Changes to a nanobody against an SCP2 domain-containing protein

The target is an SCP2 domain-containing protein from Pseudomonadota, with this sequence: MIEKLPELVNNNEALIRRGRWLNDVFLVEVGEIQYLVHVAAGRVECVETGPFVMPSWTFAIRGSEATWTRFWQSVPAPGDNDLFALRKTGEMTIEGNLKPFMANLIYVKEVLAMPRLLDDKT

The starting binder is a nanobody (VHH) of 123 residues: EVQLLESGGGEVQPGGSLRLSCAASGFTFSDYYLSWYRQAPGKQREWVSTILDNGFTLYAESVKGRFTISRDNAKNTLYLQMSSLRAEDTAVYYCARITYLYDLDDLYFDKVWGQGTLVTVKP

Here is the predicted structure of the unmutated complex.
């Protein structure tokens, strides 16, 4: 669950260090629910849950609930594990200011994969 | 070779308490994240709680404040102390060893499951 990201990320010192240059708010959309993820020097300070009116974010990653369910399996199938593969098929969108996203790509991928720890709905 | 053996399940009245144990062997216990999951009849397996190798704990909202996960690395044993039990807590409880893996800039969690122990909370 995206709501648990502060606990999942902030107890992983290697992950925090990998994101130490990211200081931004990014949006994650899971079906109809939006989340704002606040990052300060690689720590996830908080996660706000929508609905929002005109939220401010640097970049956004959007997908259906079904798409995120496949991505968050403990060991996702090839293609379901990769944001760019899902973007290529039109199952996810990545939008906004992509410079900080691409500069911190490994960090963002790892942060978004952390919920794989919690859930096994197979 | 890797083995996880749950015990401590049984029947209990609503509001009662149980302590589950998971005895582990075949790996370096202290190096791993450990979790409890449960599966109620006719439902999908759901996450209950995780304890990290550094001792930090995480709980599903439905059990927070009622269940306590702990580990004894000297005894290679994971515990779940359950209190204020409700009918909806009736399930088979599984422990899991969690492996945190990197592969080609990807992160995932491989899981090894125990056999499970049944907890029945009487109506």
């Amino acid at each position: 669950m995206i709501e648990k990201l502060p606990e999942l990320v902030n107890n992983n010192e290697a992950l925090i260090r990998r994101g130490r240059w990211l200081n931004d708010v990014f949006l994650v959309e899971v079906g109809e629910i939006q989340y704002l993820v606040h990052v300060a020097a690689g720590r996830v300070e908080c996660v706000e849950t929508g609905p929002f009116v005109m939220p401010s974010w640097t970049f956004a990653i959007r997908g259906s609930e079904a798409t995120w369910t496949r991505f968050w399996q403990s060991v996702p199938a090839p293609g379901d594990n990769d944001l760019f593969a899902l973007r290529k098929t039109g199952e996810m969108t990545i939008e906004g200011n992509l410079k900080p996203f691409m500069a911190n790509l490994i960090y963002v991928k790892e942060v978004l994969a952390m919920p794989r720890l919690l859930d096994d709905k197979t | 070779e890797v083995q996880l053996l749950e015990s401590g399940g049984g029947e209990v009245q609503p509001g009662g308490s149980l302590r589950l144990s998971c005895a582990a062997s075949g790996f370096t216990f202290s190096d791993y994240y450990l979790s409890w999951y449960r599966q109620a009849p006719g439902k999908q397996r759901e996450w209950v709680s995780t304890i990290l190798d550094n001792g930090f704990t995480l709980y599903a909202e439905s059990v927070k404040g009622r269940f306590t996960i702990s580990r004894d690395n000297a005894k290679n044993t994971l515990y779940l102390q359950m209190s204020s039990l409700r009918a909806e807590d009736t399930a088979v409880y599984y422990c899991a060893r969690i492996t945190y893996l990197y592969d080609l800039d990807d992160l995932y969690f491989d899981k090894v499951w125990g056999q499970g122990t049944l907890v029945t909370v009487k109506p």

Every structure and binding effect described here is a computational prediction, not a measurement.

The first mutant carries L58D in the binder's CDR2 (numbering is sequential along each chain, with no antibody scheme), and the change lowers predicted affinity. In the starting design, L58 rests against E7 on a target helix. The mutant cannot be placed reliably on the target, so its contacts are unknown, but swapping a nonpolar side chain for a negative charge beside a glutamate plausibly brings repulsion. The starting design remains the running best.

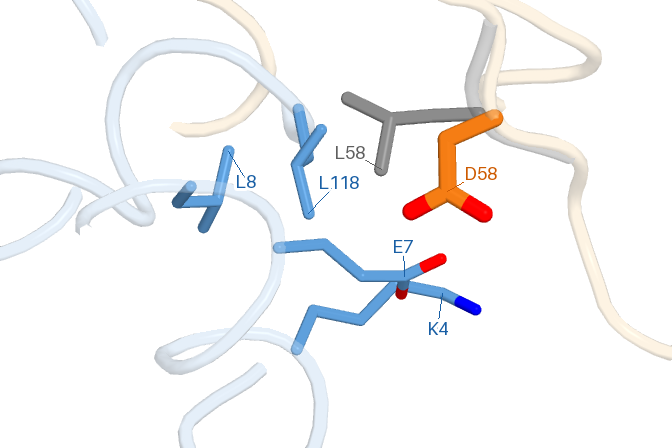
L58D is laid onto the earlier pose near target K4, E7, L8 and L118, with the old side chain gray, the new one orange and target residues blue. In every panel, a dashed line is a polar contact in that particular model; a bond that most other predictions lack is treated as absent in the text.

With F56G in CDR2 and Y100E in CDR3, the binder is predicted to grip the target worse. Binder F56 lies against target E7 and N11, while binder Y100 hydrogen-bonds to target N12 and leans on M114. The mutant has no dependable pose. It loses both rings and puts a charge next to a nonpolar methionine, but this pairing alone cannot show which change does the harm. Neither is kept.

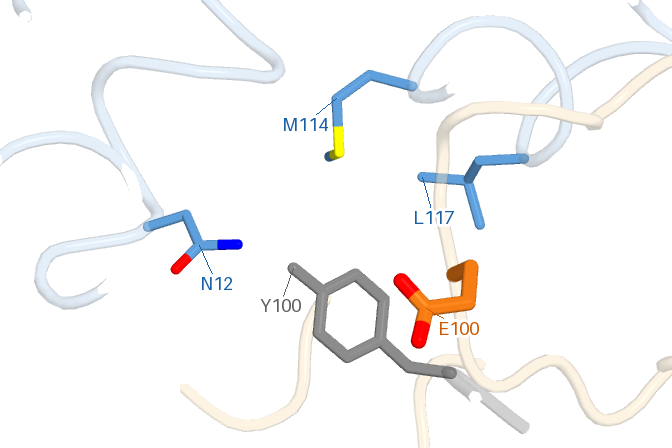
Y100E is laid onto the earlier pose beside target N12, M114 and L117.

For the L52F mutant, predicted affinity rises relative to the running best. The leucine, in CDR2, only grazes target N11 and L117. Phenylalanine settles against target L8 and N11, and binder L58 also gains contact with L8. The larger, flat side chain appears to fill space that leucine leaves open along the helix. L52F is carried forward.

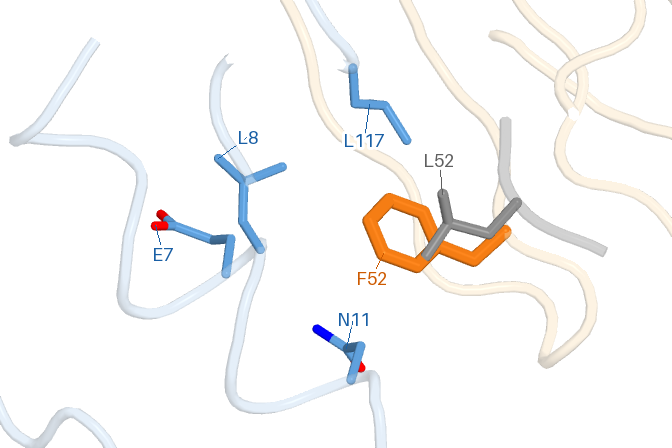
L52F is shown with target E7, L8, N11 and L117.

For the D110E mutant, computed binding affinity holds about steady. Neither acid makes a lasting target contact from this CDR3 position, so the same charge on a slightly longer side chain probably has little to act on. Elsewhere, binder T50 gains contact with target L117, and binder L107 loses contact with target A113. The running best stays as it is.

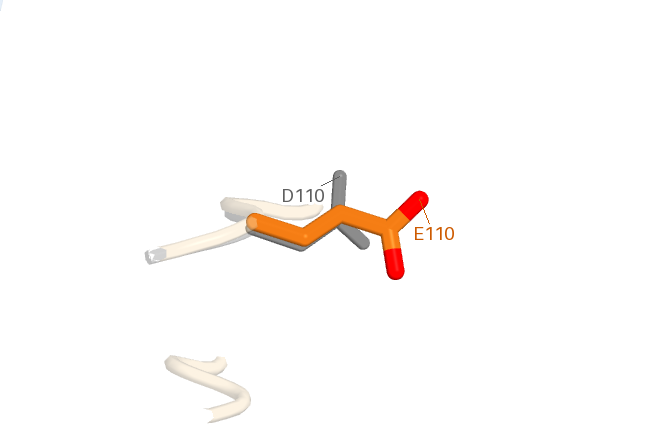
D110E is shown on the binder, with no target residue near enough to draw.

Changing the binder's CDR3 with K111Y sharply lowers predicted affinity. The lysine hydrogen-bonds to target S74 and to the backbone of L117 and D119. With tyrosine, no trustworthy bound arrangement emerges. Lysine's flexible chain ends in a charged group that can donate hydrogen bonds in several directions, and a rigid ring probably cannot bridge these separate stretches of the target in the same way. K111 stays.

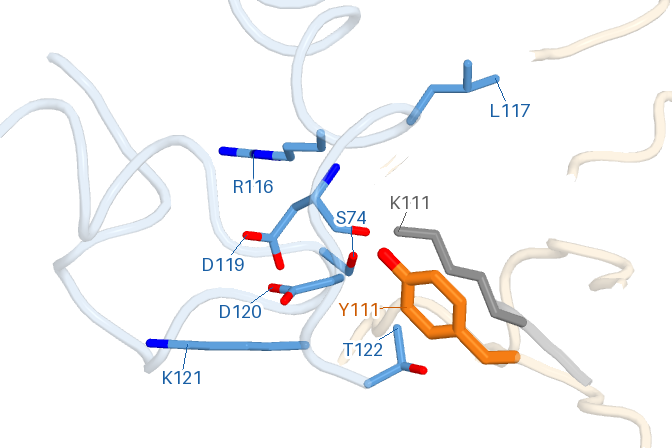
K111Y is laid onto the earlier pose, with target residues including S74, R116, L117 and D119.

With F52Y, the binder is expected to grip the target about the same. Phenylalanine contacts target L8 and N11, whereas tyrosine hydrogen-bonds to the L8 backbone and lies against N11 and L117. Binder N54 gains a hydrogen bond to the target's N11 backbone and binder T50 meets L117, but binder L58 loses L8. Either ring seems to serve, and the new hydrogen bonds may only repay the cost of taking polar groups out of water. The running best keeps F52.

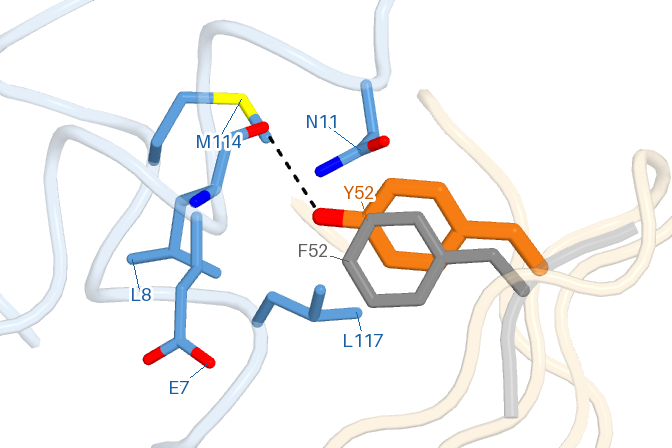
F52Y is shown among target E7, L8, N11, M114 and L117.

For the mutant combining Y59W in CDR2 with L107E in CDR3, predicted affinity falls far below the running best. Binder Y59 hydrogen-bonds through its backbone to target K4. Binder L107 sits against target E110 and A113, with its backbone bonded to R116. The mutant's placement is too uncertain to read. A glutamate beside target E110 is a plausible source of repulsion, but the bulky tryptophan could also be responsible, and both changes are dropped.

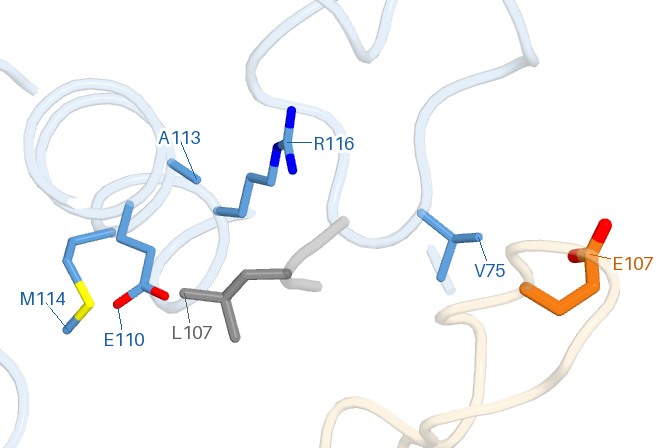
L107E is laid onto the earlier pose near target V75, E110, A113, M114 and R116.

For the Y102Q mutant, modelled binding affinity declines. The tyrosine, in CDR3, lies against target E110, and glutamine replaces that contact with a hydrogen bond to the same residue. A broad ring may be worth more here than a bond from a flexible side chain that must compete with water. Y102 is retained.

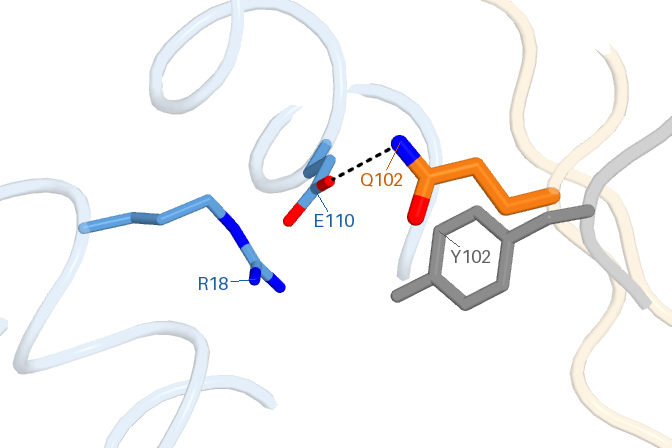
Y102Q is shown with target R18 and E110.

Putting Y108R into CDR3 raises the binder's predicted affinity. Tyrosine and arginine both rest on V75 in a target loop, a nonpolar contact that arginine can make with the carbon portion of its side chain. The differences appear nearby: binder Y100 gains a hydrogen bond to target E110 and contact with M114, while binder L107 trades target E110 for M114. The benefit may come from CDR3 seating itself differently, since the arginine shows no salt bridge of its own. Y108R joins L52F in the running best.

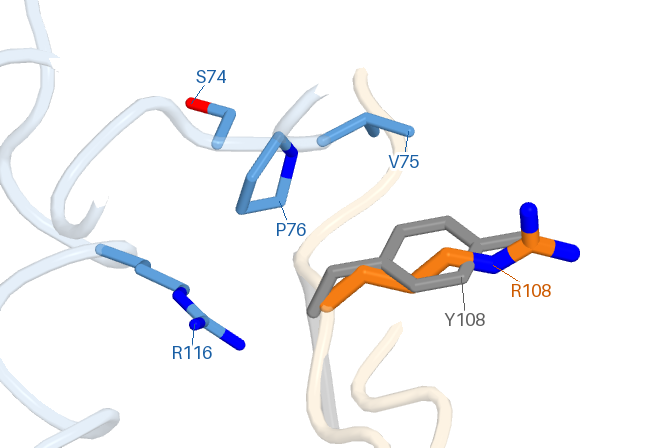
Y108R is shown beside target S74, V75, P76 and R116.

With T50L in CDR2 and L107Y in CDR3, the predicted grip on the target is about the same. Binder L50 makes fuller contact with target L117 than threonine does. Binder Y107 keeps the backbone bond to target R116 and lies across K109, E110 and A113, where leucine touches A113 and M114.

Elsewhere, binder Y37 gains a hydrogen bond to the target's L118 backbone, F52 meets target L8, and N54 bonds to target N11. Against that, binder E61 and D106 lose their salt bridges to target K4 and R116 respectively, and K111 loses its bond to target S74. The gains and losses seem to cancel, and neither change is carried forward.

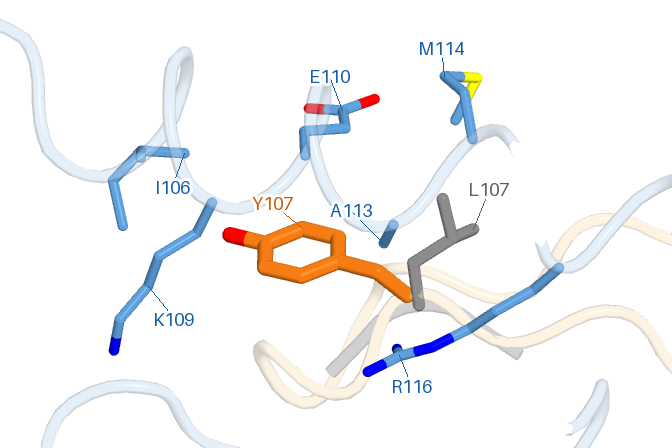
L107Y is shown with target I106, K109, E110, A113, M114 and R116.

For the F52N mutant, computed affinity falls relative to the running best. Phenylalanine here lies against target N11 and L117, while asparagine only brushes N11. Together with the leucine and tyrosine results, this suggests that position 52 benefits from an aromatic side chain large enough to reach the target surface. F52 stays.

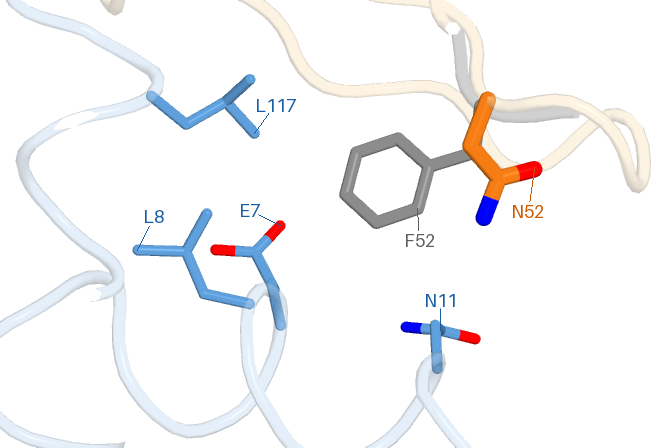
F52N is shown near target E7, L8, N11 and L117.

For the F109N mutant, predicted binding affinity declines steeply. Binder F109, in CDR3, nestles against target M114, R116 and L117, and its backbone hydrogen-bonds to the backbone of target S74. The mutant yields no reliable complex. Asparagine could in principle make the same backbone bond, so the likelier cause is the loss of a large hydrophobic ring on this patch of helix. The change is set aside.

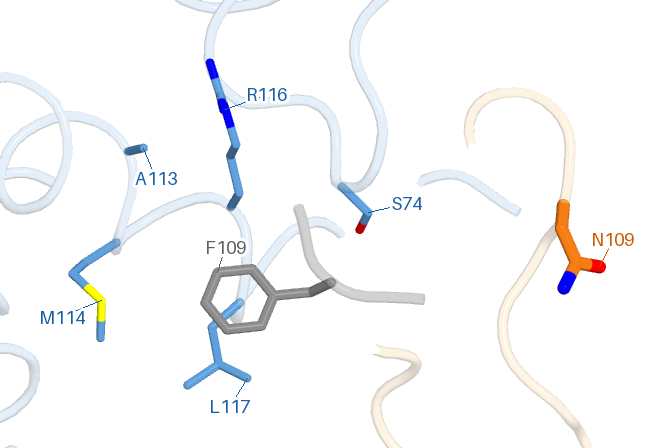
F109N is laid onto the earlier pose among target S74, A113, M114, R116 and L117.

Introducing K111D greatly lowers the binder's expected affinity. In the running best, the lysine bonds to target S74 and the D119 backbone, and with aspartate the binder's position on the target is unresolved. Aspartate is short, cannot donate those hydrogen bonds, and brings negative charge toward an acidic target loop. Since neutral tyrosine also fares badly, losing lysine's reach and donor group probably matters beyond any repulsion. The running best is unchanged.

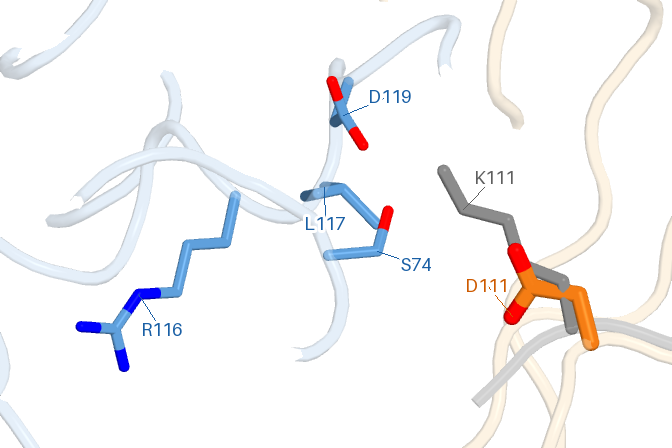
K111D is laid onto the earlier pose beside target S74, R116, L117 and D119.

With L58V and D110E together, the binder is predicted to grip the target better. Valine keeps leucine's contact with target E7 but gives up L8, and binder residue 110 only skims target V75 with either side chain. Binder Y100 also loses contact with target M114. These contacts do not explain the gain. D110E alone makes little difference on an earlier background, which hints at L58V, but valine is not tested alone. Both changes enter the running best.

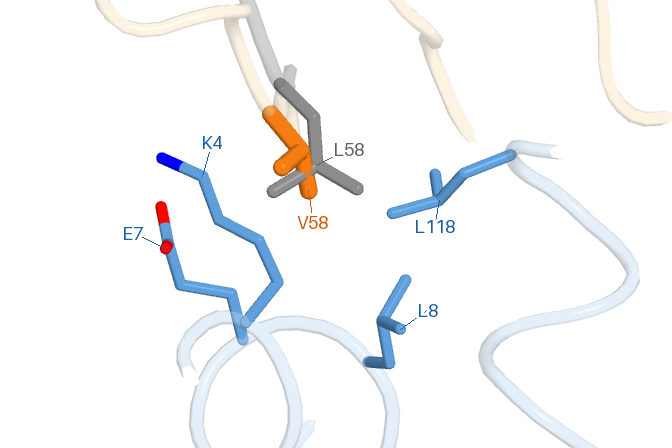
L58V is shown with target K4, E7, L8 and L118.

For the mutant with F56G alone, predicted affinity rises above the running best. The phenylalanine rests on target N11, which glycine hardly reaches. Binder F52 now gains target E7 and L8 while leaving L117, and L117 gains binder T50 while losing I98. Removing the ring, or adding glycine's backbone freedom, may let CDR2 fit more closely against the helix. The result also points to Y100E as the likelier culprit in the earlier pairing, though the background differs. F56G is carried forward.

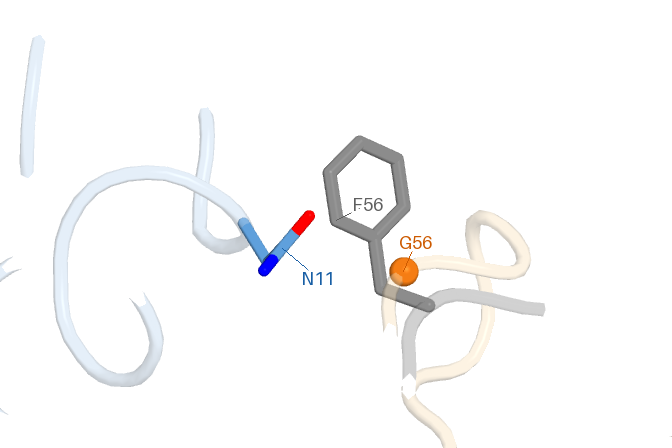
F56G is shown next to target N11.

For the mutant carrying F52E and G56D, modelled binding affinity declines sharply. Binder F52 covers target E7, L8 and N11, and G56 sits at the edge of contact with N11. No convincing pose is found for the mutant. The pair removes the ring and places acidic side chains near target E7, so lost packing and repulsion are both plausible, though the share of each change is unknown. Neither is adopted.

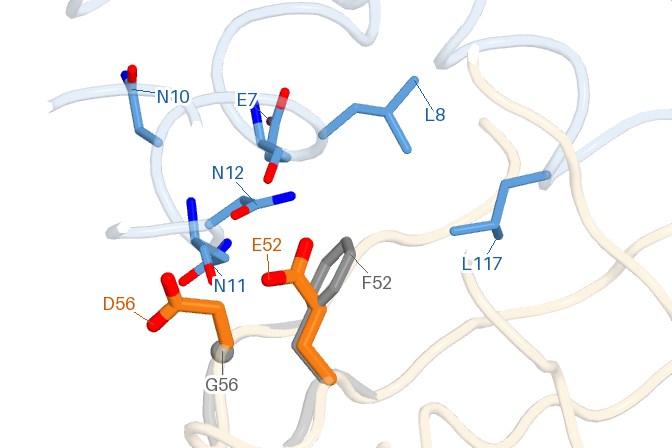
F52E and G56D are laid onto the earlier pose near target E7, L8, N10, N11, N12 and L117.

Making the N54D change in CDR2 lowers predicted affinity. The asparagine touches target N11 and hydrogen-bonds to both its side chain and its backbone. Aspartate still touches N11 but loses the bonds, and renewed contacts from binder F52 and I98 to target L117 do not make up the difference. The side chains are nearly the same shape, so the amide's ability to donate hydrogen bonds is probably what counts. N54 is retained.

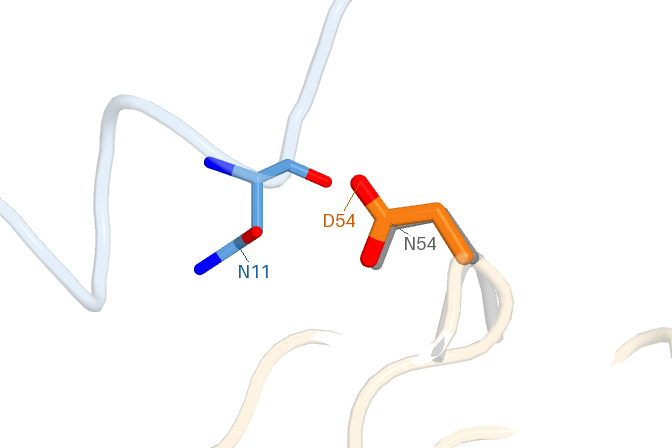
N54D is shown beside target N11.

With F109Q and K111F, the binder is predicted to grip the target far worse. Binder F109 lies on target M114, R116 and L117 and pairs with the S74 backbone, while binder K111 bonds to target S74 and the backbone of L117 and D119. The mutant cannot be positioned with any certainty. It still has a ring and a polar side chain, but in exchanged places, and the single changes at these positions suggest that either replacement could be costly. Both are discarded.

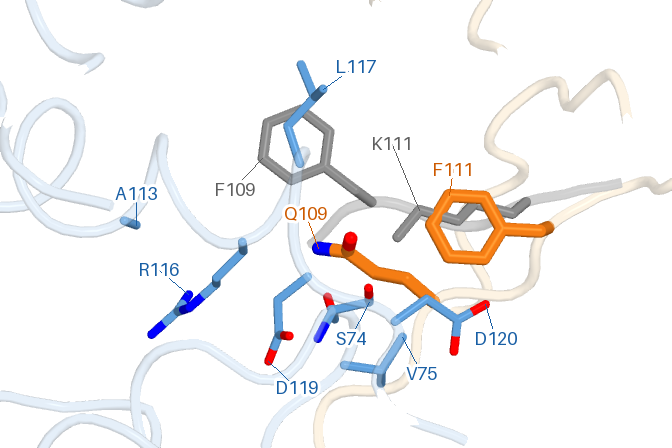
F109Q and K111F are laid onto the earlier pose, with target residues including S74, R116, L117 and D119.

The best design overall carries L52F, F56G, L58V, Y108R and D110E. It is predicted to bind far better than the starting design, and its interface is modelled with confidence.

Its sequence is: EVQLLESGGGEVQPGGSLRLSCAASGFTFSDYYLSWYRQAPGKQREWVSTIFDNGGTVYAESVKGRFTISRDNAKNTLYLQMSSLRAEDTAVYYCARITYLYDLDDLRFEKVWGQGTLVTVKP

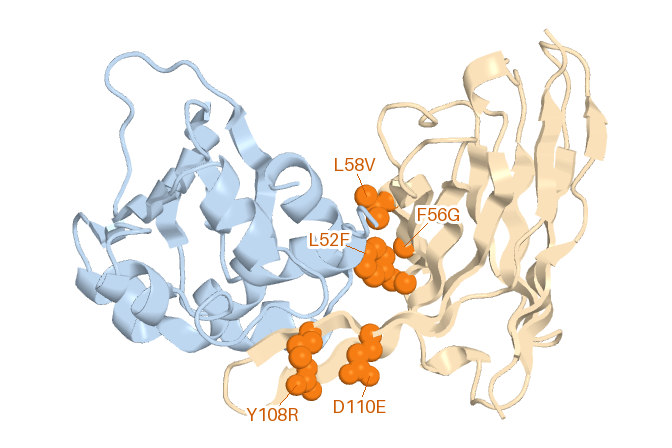
The whole final complex is shown with the target pale blue, the binder pale orange and the side chains that differ from the start as orange spheres.

The predictions favor a binder anchored by CDR3 between the target's S74 loop and the helix bearing M114, R116 and L117. The clearest preferences are a large hydrophobic ring at binder position 109 and lysine at 111, where every replacement tried is very costly. Tyrosine is preferred to glutamine at 102, and arginine to tyrosine at 108. Paired changes give weaker support for keeping Y100 and a bulky, uncharged residue at 107. Binder Y33, Y37 and W47 meet target L117 and L118, and binder D105 and D106 form salt bridges with target K109 and R116, but their importance is untested.

Along the target's E7, L8 and N11, the predictions favor an aromatic ring at binder position 52, a hydrogen-bond-donating amide at 54, and glycine over phenylalanine at 56. A nonpolar residue suits 58, with valine's advantage seen only alongside D110E. The main things to avoid are small polar replacements for the rings at 52, 102 and 109, and new acids facing the target. Every mutant that adds an acid at 52, 54, 56, 58, 100, 107 or 111 is predicted to bind worse, although only those at 54, 58 and 111 are tested alone.